A histidine on a short helix sits at the heart of this binding site, with a glycine-rich loop and several charged side chains nearby. It belongs to a DUF6970 domain-containing protein from Xanthomonadales, the target of a 68-residue minibinder. Every structure and binding outcome here is computed, with nothing measured at the bench.

Target sequence: MKAATIALALLATLATSGAACATKVQATAPWLDQLVARFQAEAVANPPRRILRYRYRGQTVYYVPPSCCDQPGILYDEAGTQVCEPDGGISGRGDGRCTDFHEQRSAESLIWSDSRSR

Starting binder: GNYRYGEYDNLRFFLYDDGKVKVINSDSGKEDPELAKKFKKSLKRFYKKNPGKIVSFQSLVMKFIKEL

Here is the predicted structure of the unmutated complex.
Amino acid sequence: MKAATIALALLATLATSGAACATKVQATAPWLDQLVARFQAEAVANPPRRILRYRYRGQTVYYVPPSCCDQPGILYDEAGTQVCEPDGGISGRGDGRCTDFHEQRSAESLIWSDSRSR
Amino acid sequence: GNYRYGEYDNLRFFLYDDGKVKVINSDSGKEDPELAKKFKKSLKRFYKKNPGKIVSFQSLVMKFIKEL
């Protein structure tokens, strides 16, 4: 009498972890969407246009590299207001307002790049 | 700092007012001194052939990239 066979089926309860992280939305500011749409409506640049996010002087900023020739690079704040031209122009020095940007920037993240080929 | 900046792909180019050149590979975060040396030579050759010519720094970066 008594063969207690306990097949302990350890149902590994798959912890359904972390679905709450689904609220992260990429590149959501309306001004950023409008900027991307403008670039996509233009002929693809060489190099292709990009938008990158950085930390700079305790702020989150968005950087658009110069696309060609003597055009400036542009740095935007989170609200889409132009802060400075950190580089570009004929000299490659921008407008002189953010002369330390490329030395002091951190936490680089690619927000968008033009994927069209040349 | 006082520098001219240009870039292409994963390469970032600095020309400082004292004549130093850096090239940084953004994938590794490290300087590429051999590429910096080549870029400096490309700049010197361009200005020797074209003294006083006004050209954007980004155009000089693109010219160098095309030569690689």

The binder's Tyr3, Tyr5 and Phe14 begin gathered around that target histidine, His102. All mutations are in the binder, and each mutant is compared with the parent sequence, meaning the best design so far.

What does Gly1Tyr do at the tip of the chain? The glycine's backbone hydrogen-bonds to the target's Thr99 and Glu103.

Result: The mutant is predicted to bind worse and is dropped. It has no reliable placement on the target, though a ring may crowd this close backbone approach.

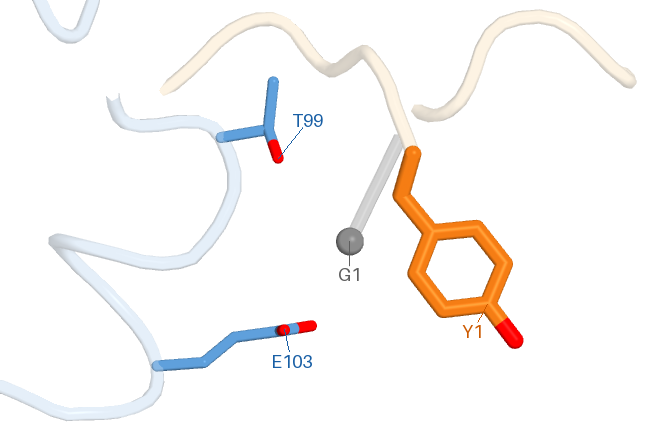
Gly1Tyr beside Thr99 and Glu103, with the old side chain gray, the new one orange and target residues blue. The close-ups each come from a single predicted structure, whose polar contacts are dashed; the description keeps to bonds found in a majority of the models.

How does Gln58Arg fare in the second helix? The glutamine only grazes the target's Pro47 and Cys69.

Result: Predicted binding is better, and Arg58 joins the parent sequence. The arginine brushes the same pair plus the target's Asn46 and Cys68. Its longer reach may help, although these contacts are light and some others are lost.

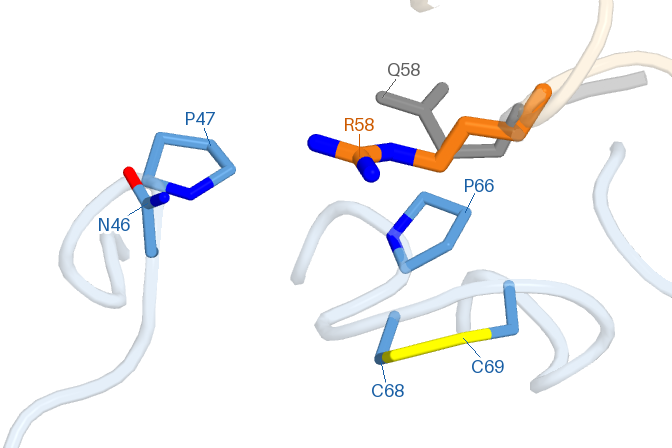
Gln58Arg near the target's Asn46, Pro47, Pro66, Cys68 and Cys69.

What comes of adding a methyl group through Ser56Thr? This loop serine rests against the target's Asp70 and Ile90.

Result: Predicted binding is about the same, so serine stays. Threonine keeps only the Ile90 contact, apparently at little cost.

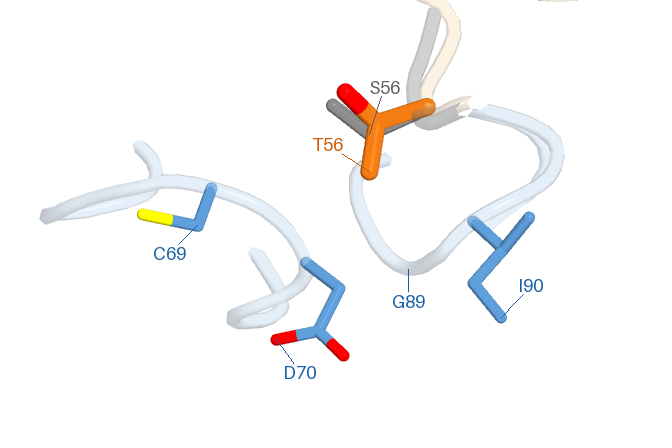
Ser56Thr with the target's Cys69, Asp70, Gly89 and Ile90.

What happens when Phe14Trp and Tyr47Glu come together? Phe14, on the second strand, leans on the target's His102, while Tyr47, in the first helix, has no lasting target contact.

Result: This mutant is predicted to bind far better, and both mutations are kept. Trp14 still meets His102, Glu47 stays off the interface, and the binder's Tyr8 regains contact with the target's Pro47. A broader ring plausibly covers the histidine better, but the two mutations' contributions cannot be separated here.

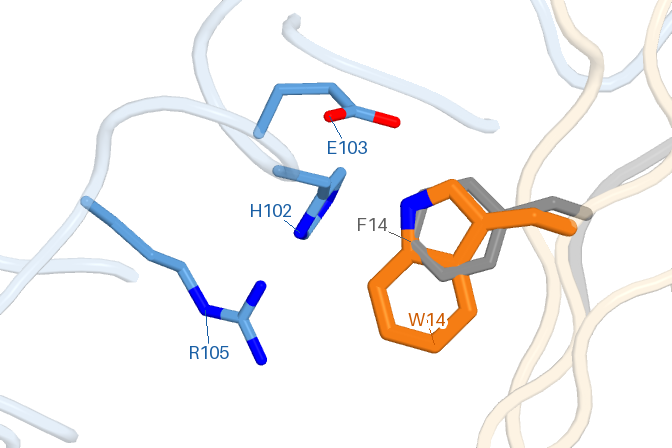
Phe14Trp beside the target's His102, Glu103 and Arg105.

How does the first strand respond to Arg4Ser? The arginine lies along the target's Ser91, Gly92 and Arg93, close to the positive charge of Arg93.

Result: The mutant is predicted to bind worse, so Arg4 remains. Serine hydrogen-bonds to the Ser91 backbone and touches Gly92 but loses Arg93. Arginine's coverage of the loop seems to outweigh any charge repulsion.

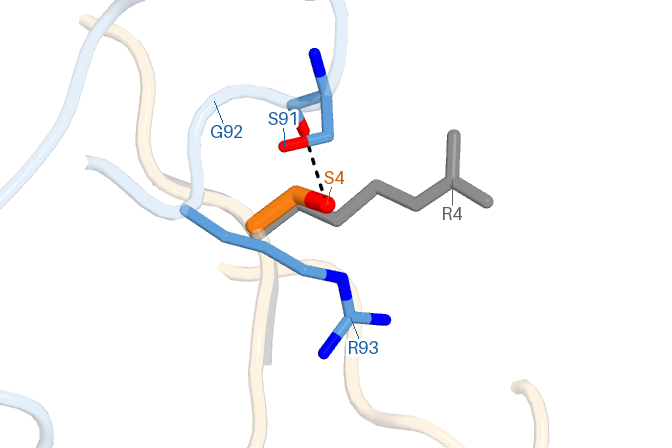
Arg4Ser with the target's Ser91, Gly92 and Arg93.

What about Arg4Lys with Ser56Thr? Arg4 covers that same loop, while Ser56 touches the target's Asp70 and Ile90 and hydrogen-bonds to its Cys69 backbone.

Result: Predicted binding is far worse, and neither is kept. The binder shifts, neither new residue holds a contact, and backbone bonds to the target's Gly92 and Ile90 disappear. Since Ser56Thr was neutral in an earlier parent sequence, losing arginine's flat guanidinium group is a possible cause, though an unproven one.

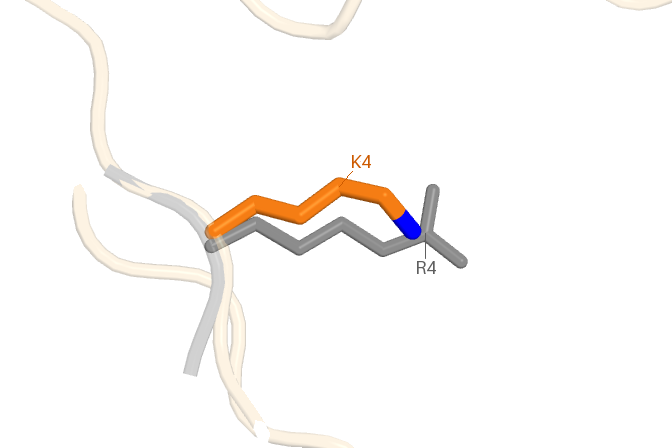
Arg4Lys, with the old binder laid onto the new pose and no target residue close enough to draw.

Where do Tyr3Glu, Tyr5Leu and Trp14Arg lead? All three rings touch the target's His102. Tyr3 also meets its Glu103 and hydrogen-bonds to the Thr99 and His102 backbones, while Tyr5 touches its Asp87 and pairs backbones with Gly92.

Result: The trio is predicted to bind far worse and is discarded. No dependable pose emerges, plausibly because the histidine loses all three aromatic partners.

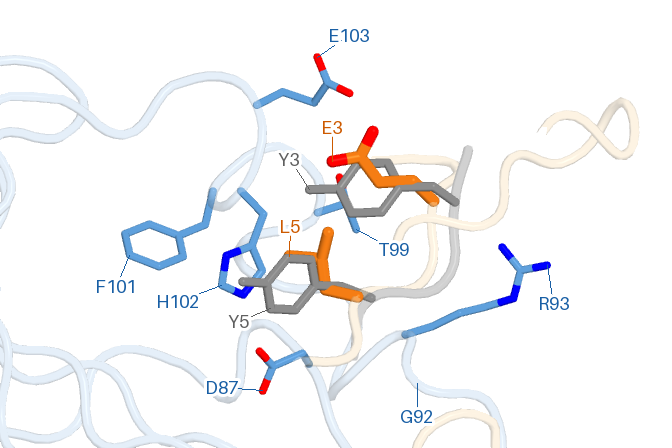
Tyr3Glu and Tyr5Leu laid onto the earlier pose, near the target's Asp87, Gly92, Thr99 and His102.

How do Tyr3Phe, Ile54Phe and Ser56Arg combine? Tyr3 hydrogen-bonds to the target backbone at Thr99 and His102, Ser56 does so at Cys69, and Ile54 skims the target's Ile90.

Result: Far worse binding is predicted, and the parent sequence stands. The binder's position becomes uncertain. Removing two bonding hydroxyls could be responsible, as could the added bulk in the loop.

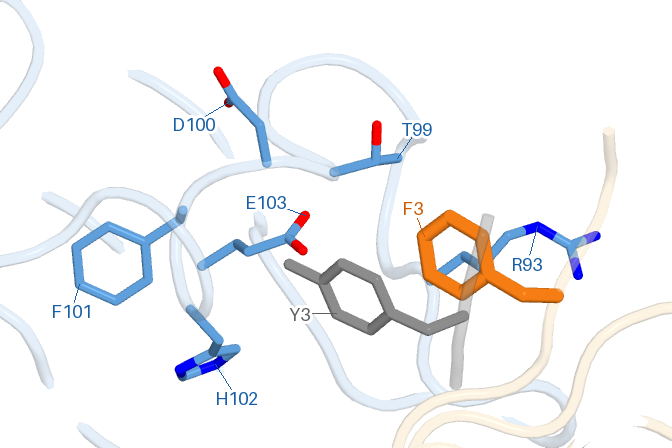
Tyr3Phe among target residues including Thr99, His102 and Glu103.

What is the effect of Glu7Ala? The glutamate forms a salt bridge with the target's Arg50.

Result: This single mutation is predicted to make binding far worse, and Glu7 stays. Alanine cannot pair with arginine, and the lack of a trustworthy pose suggests that the bridge helps anchor the strand.

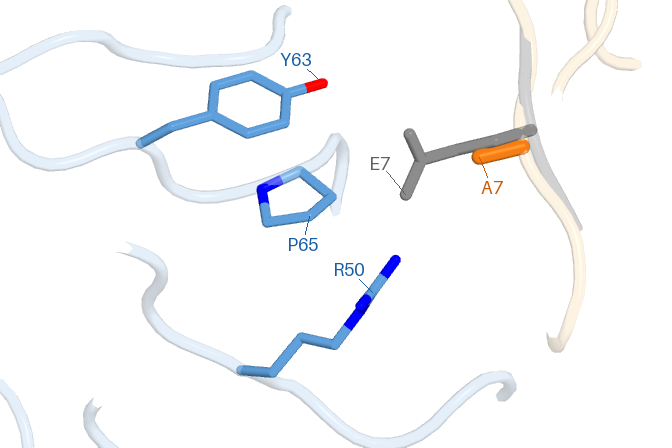
Glu7Ala laid onto the earlier pose, with the target's Arg50, Tyr63 and Pro65.

What follows from Tyr16Asn plus Arg58Tyr? Tyr16 touches and hydrogen-bonds to the target's Glu103, and Arg58 now rests on its Pro66.

Result: The pair is predicted to bind worse and is set aside. Tyr58 spreads over the target's Pro47, Pro66, Cys68 and Cys69, but Asn16 loses touch with Glu103, and the binder's Tyr5 loses its backbone bond. The losses appear to outweigh the gains.

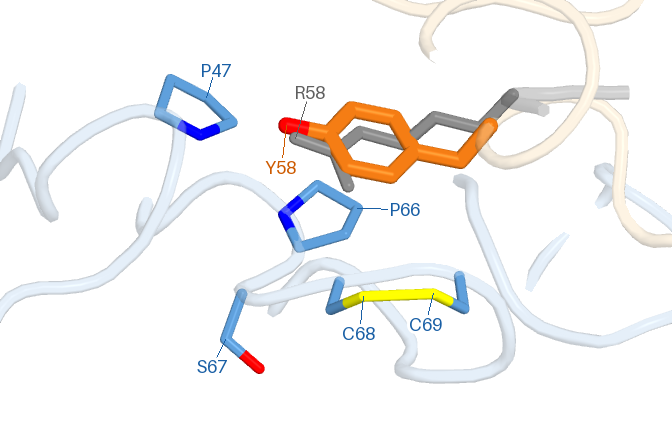
Arg58Tyr with the target's Pro47 and Pro66 through Cys69.

How does the second helix take Phe57His and Ser59Trp? Phe57 shares a backbone hydrogen bond with the target's Ile90, and Ser59 just reaches its Cys69.

Result: Binding is predicted to be far worse, so both are dropped. His57 merely brushes the target's Ile90 and Gly92, and Trp59 finds no stable partner. The binder's Tyr5 and Ser56 also lose their bonds to the target backbone, suggesting a poorer fit along both loops.

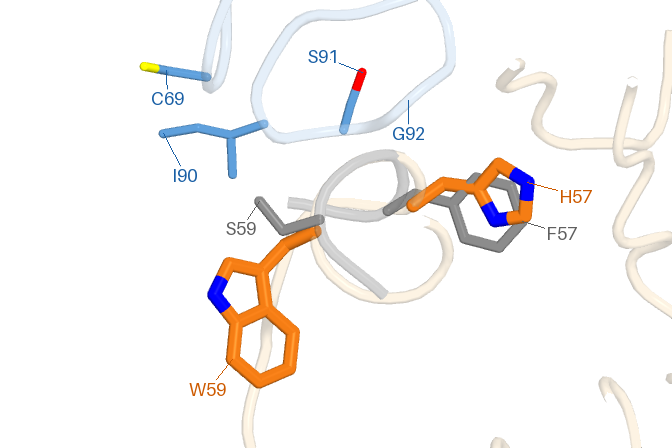
Phe57His and Ser59Trp near the target's Cys69, Ile90, Ser91 and Gly92.

What does Lys20Arg do on the third strand? The lysine makes no sustained contact with the target.

Result: Predicted binding is essentially unchanged, and Lys20 stays. Arginine preserves the charge and likewise leaves the target alone.

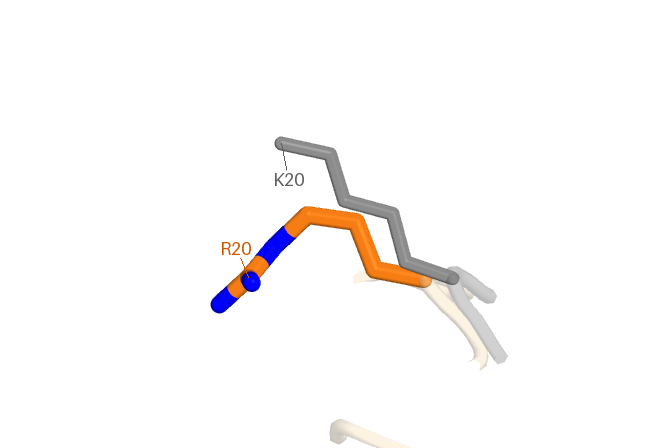
Lys20Arg, with no target residue close enough to draw.

What does Tyr3Glu do by itself? The tyrosine sits against the target's His102 and Glu103 and hydrogen-bonds to the nearby backbone.

Result: The mutant is predicted to bind far worse and is not kept. It cannot be placed reliably, perhaps because it trades a ring for a negative charge beside Glu103.

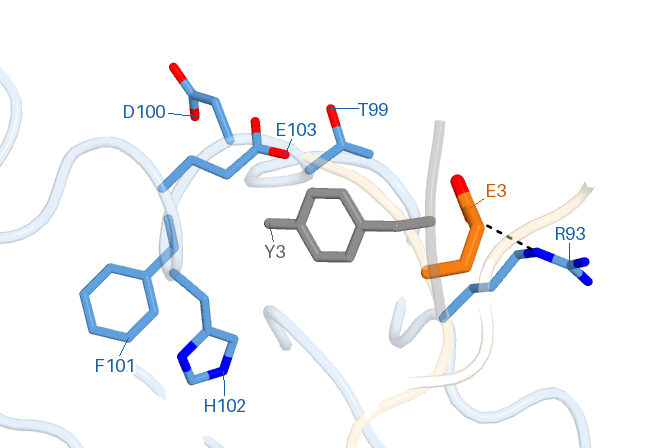
Tyr3Glu with the target's Arg93 and Thr99 through Glu103.

How do Gly1Gln, Glu7Asp and Trp14Asp fare together? The original residues engage the target's Thr99, Arg50 and His102, respectively.

Result: Predicted binding is far worse, leaving the parent sequence in place. With three contact points altered and no credible pose, no single mutation can be blamed.

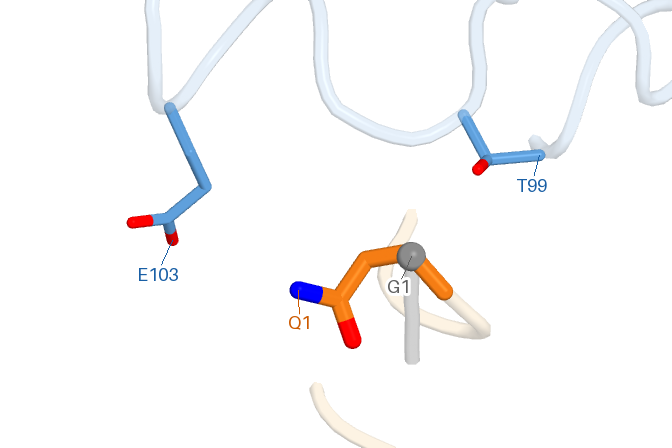
Gly1Gln laid onto the earlier pose, beside the target's Thr99 and Glu103.

What about Tyr3Thr, Lys22Arg and Arg58Gly? Tyr3 lies against the target's short helix, Lys22 has no regular target partner, and Arg58 touches the target's Pro66.

Result: This combination is predicted to bind far worse and is discarded. Its pose is unresolved. Threonine is probably too short to replace tyrosine, and glycine may loosen the binder's helix, but neither effect is isolated.

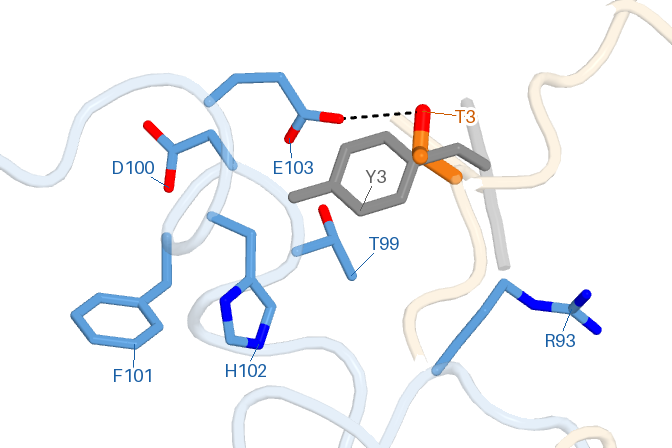
Tyr3Thr near target residues including Thr99, His102 and Glu103.

What comes of Gly6Ala, Leu35Ile and Ile65Val? These sit in the first strand, first helix and second helix, and none consistently touches the target.

Result: The mutant is predicted to bind better and becomes the parent sequence. The new residues also stay off the interface, though the binder's Trp14 gains a hydrogen bond to the target's His102 backbone. Direct contacts at the mutated sites do not explain the gain, which may reflect a subtle adjustment of the fold.

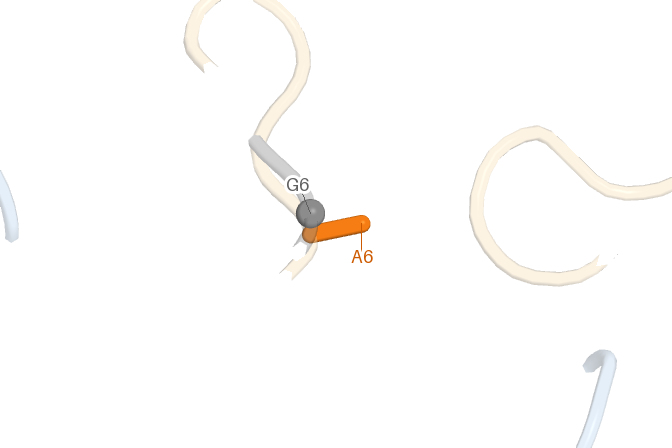
Gly6Ala, with no target residue near enough to show.

How do Glu7Asp, Arg12Lys and Ile54Leu play out? Glu7 pairs with the target's Arg50 and touches its Pro65. Arg12 pairs with the target's Glu108, near Arg50 and Arg105, and Ile54 grazes its Ile90.

Result: Worse binding is predicted, and none is kept. Both salt bridges survive and Leu54 settles against Ile90, but Asp7 loses Pro65. The shorter aspartate may fit less well, although any of the three could contribute.

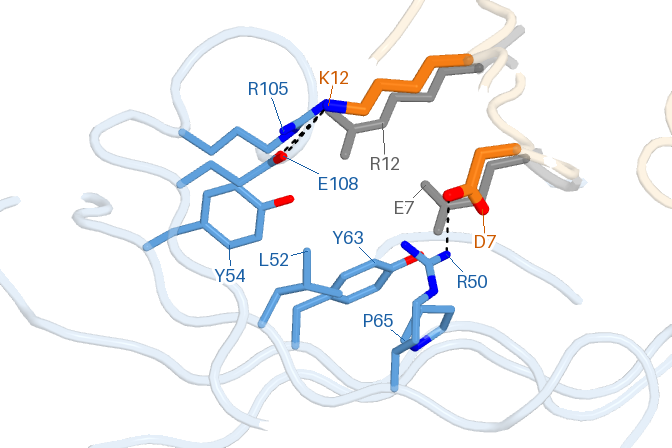
Arg12Lys and Glu7Asp with target residues including Arg50, Pro65, Arg105 and Glu108.

How does Tyr3Glu behave in this newer parent sequence? Tyr3 still touches the target's His102 and Glu103 and bonds to its backbone.

Result: Again the mutant is predicted to bind far worse, and Tyr3 stays. Glu3 sits close to the target's Glu103, consistent with repulsion, while the binder loses its Arg12 salt bridge and Trp14 hydrogen bond.

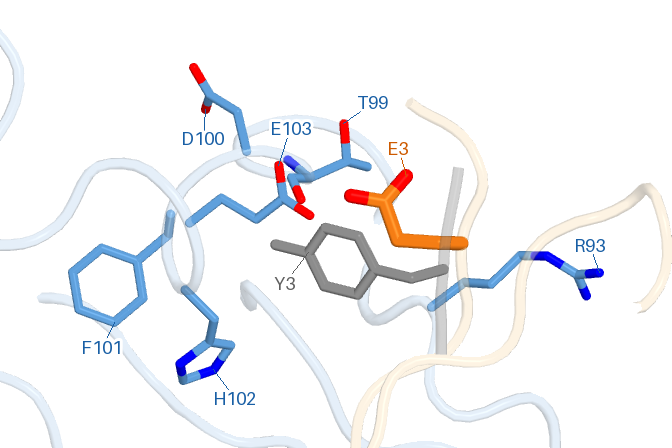
Tyr3Glu beside target residues including Arg93, His102 and Glu103.

What does Trp14Tyr do? The tryptophan lies against the target's His102 and hydrogen-bonds to its backbone.

Result: Tyrosine is predicted to make binding worse, so Trp14 remains. Both interactions persist, leaving no obvious explanation, though the larger ring may fit more snugly.

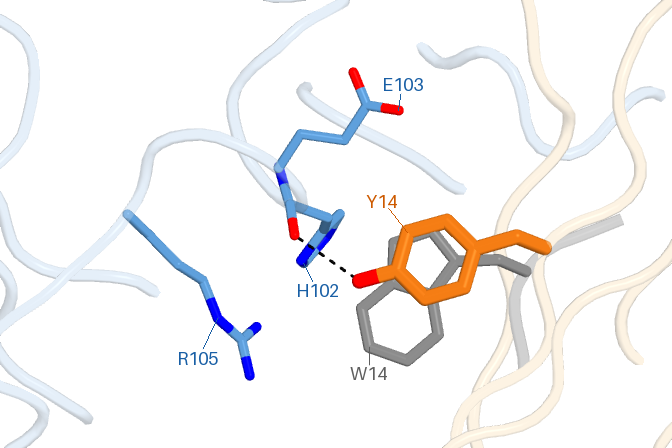
Trp14Tyr with the target's His102, Glu103 and Arg105.

The best design carries Gly6Ala, Phe14Trp, Leu35Ile, Tyr47Glu, Gln58Arg and Ile65Val. It is predicted to bind far better than the start, with a confidently modelled interface.

Final binder: GNYRYAEYDNLRFWLYDDGKVKVINSDSGKEDPEIAKKFKKSLKRFEKKNPGKIVSFRSLVMKFVKEL

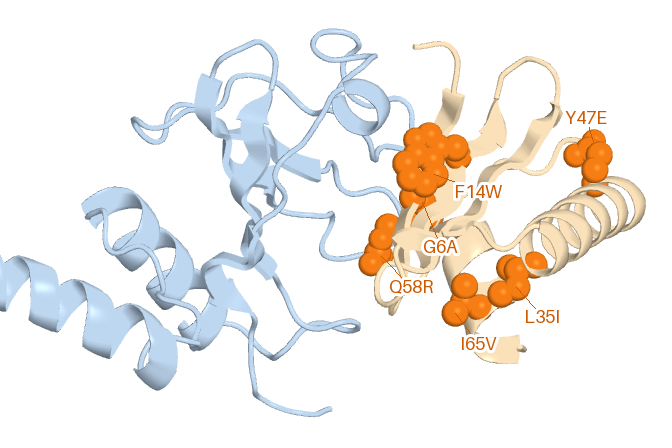
The final complex, with the target pale blue, the binder pale orange and side chains that differ from the start as orange spheres.

The predictions favor aromatic rings around the target's His102: tyrosine at binder position 3 and tryptophan at 14, each also hydrogen-bonding to the target backbone. The binder's Tyr5 and Tyr16 extend this patch, though neither is tested alone. They also favor glutamate at 7 to pair with the target's Arg50, arginine at 4 along its glycine-rich loop, arginine at 58 near its Pro66, and glycine at 1.

The modelled interface also holds a salt bridge from the binder's Arg12 to the target's Glu108, and bonds from the binder's Tyr5, Ser56 and Phe57 to the target backbone, so a small hydroxyl side chain looks suitable at 56. The predictions argue against a negative charge at 3, losing the acid at 7, trimming the arginine at 4 and placing a bulky ring at 1, and they suggest caution with any combination that disturbs those backbone bonds.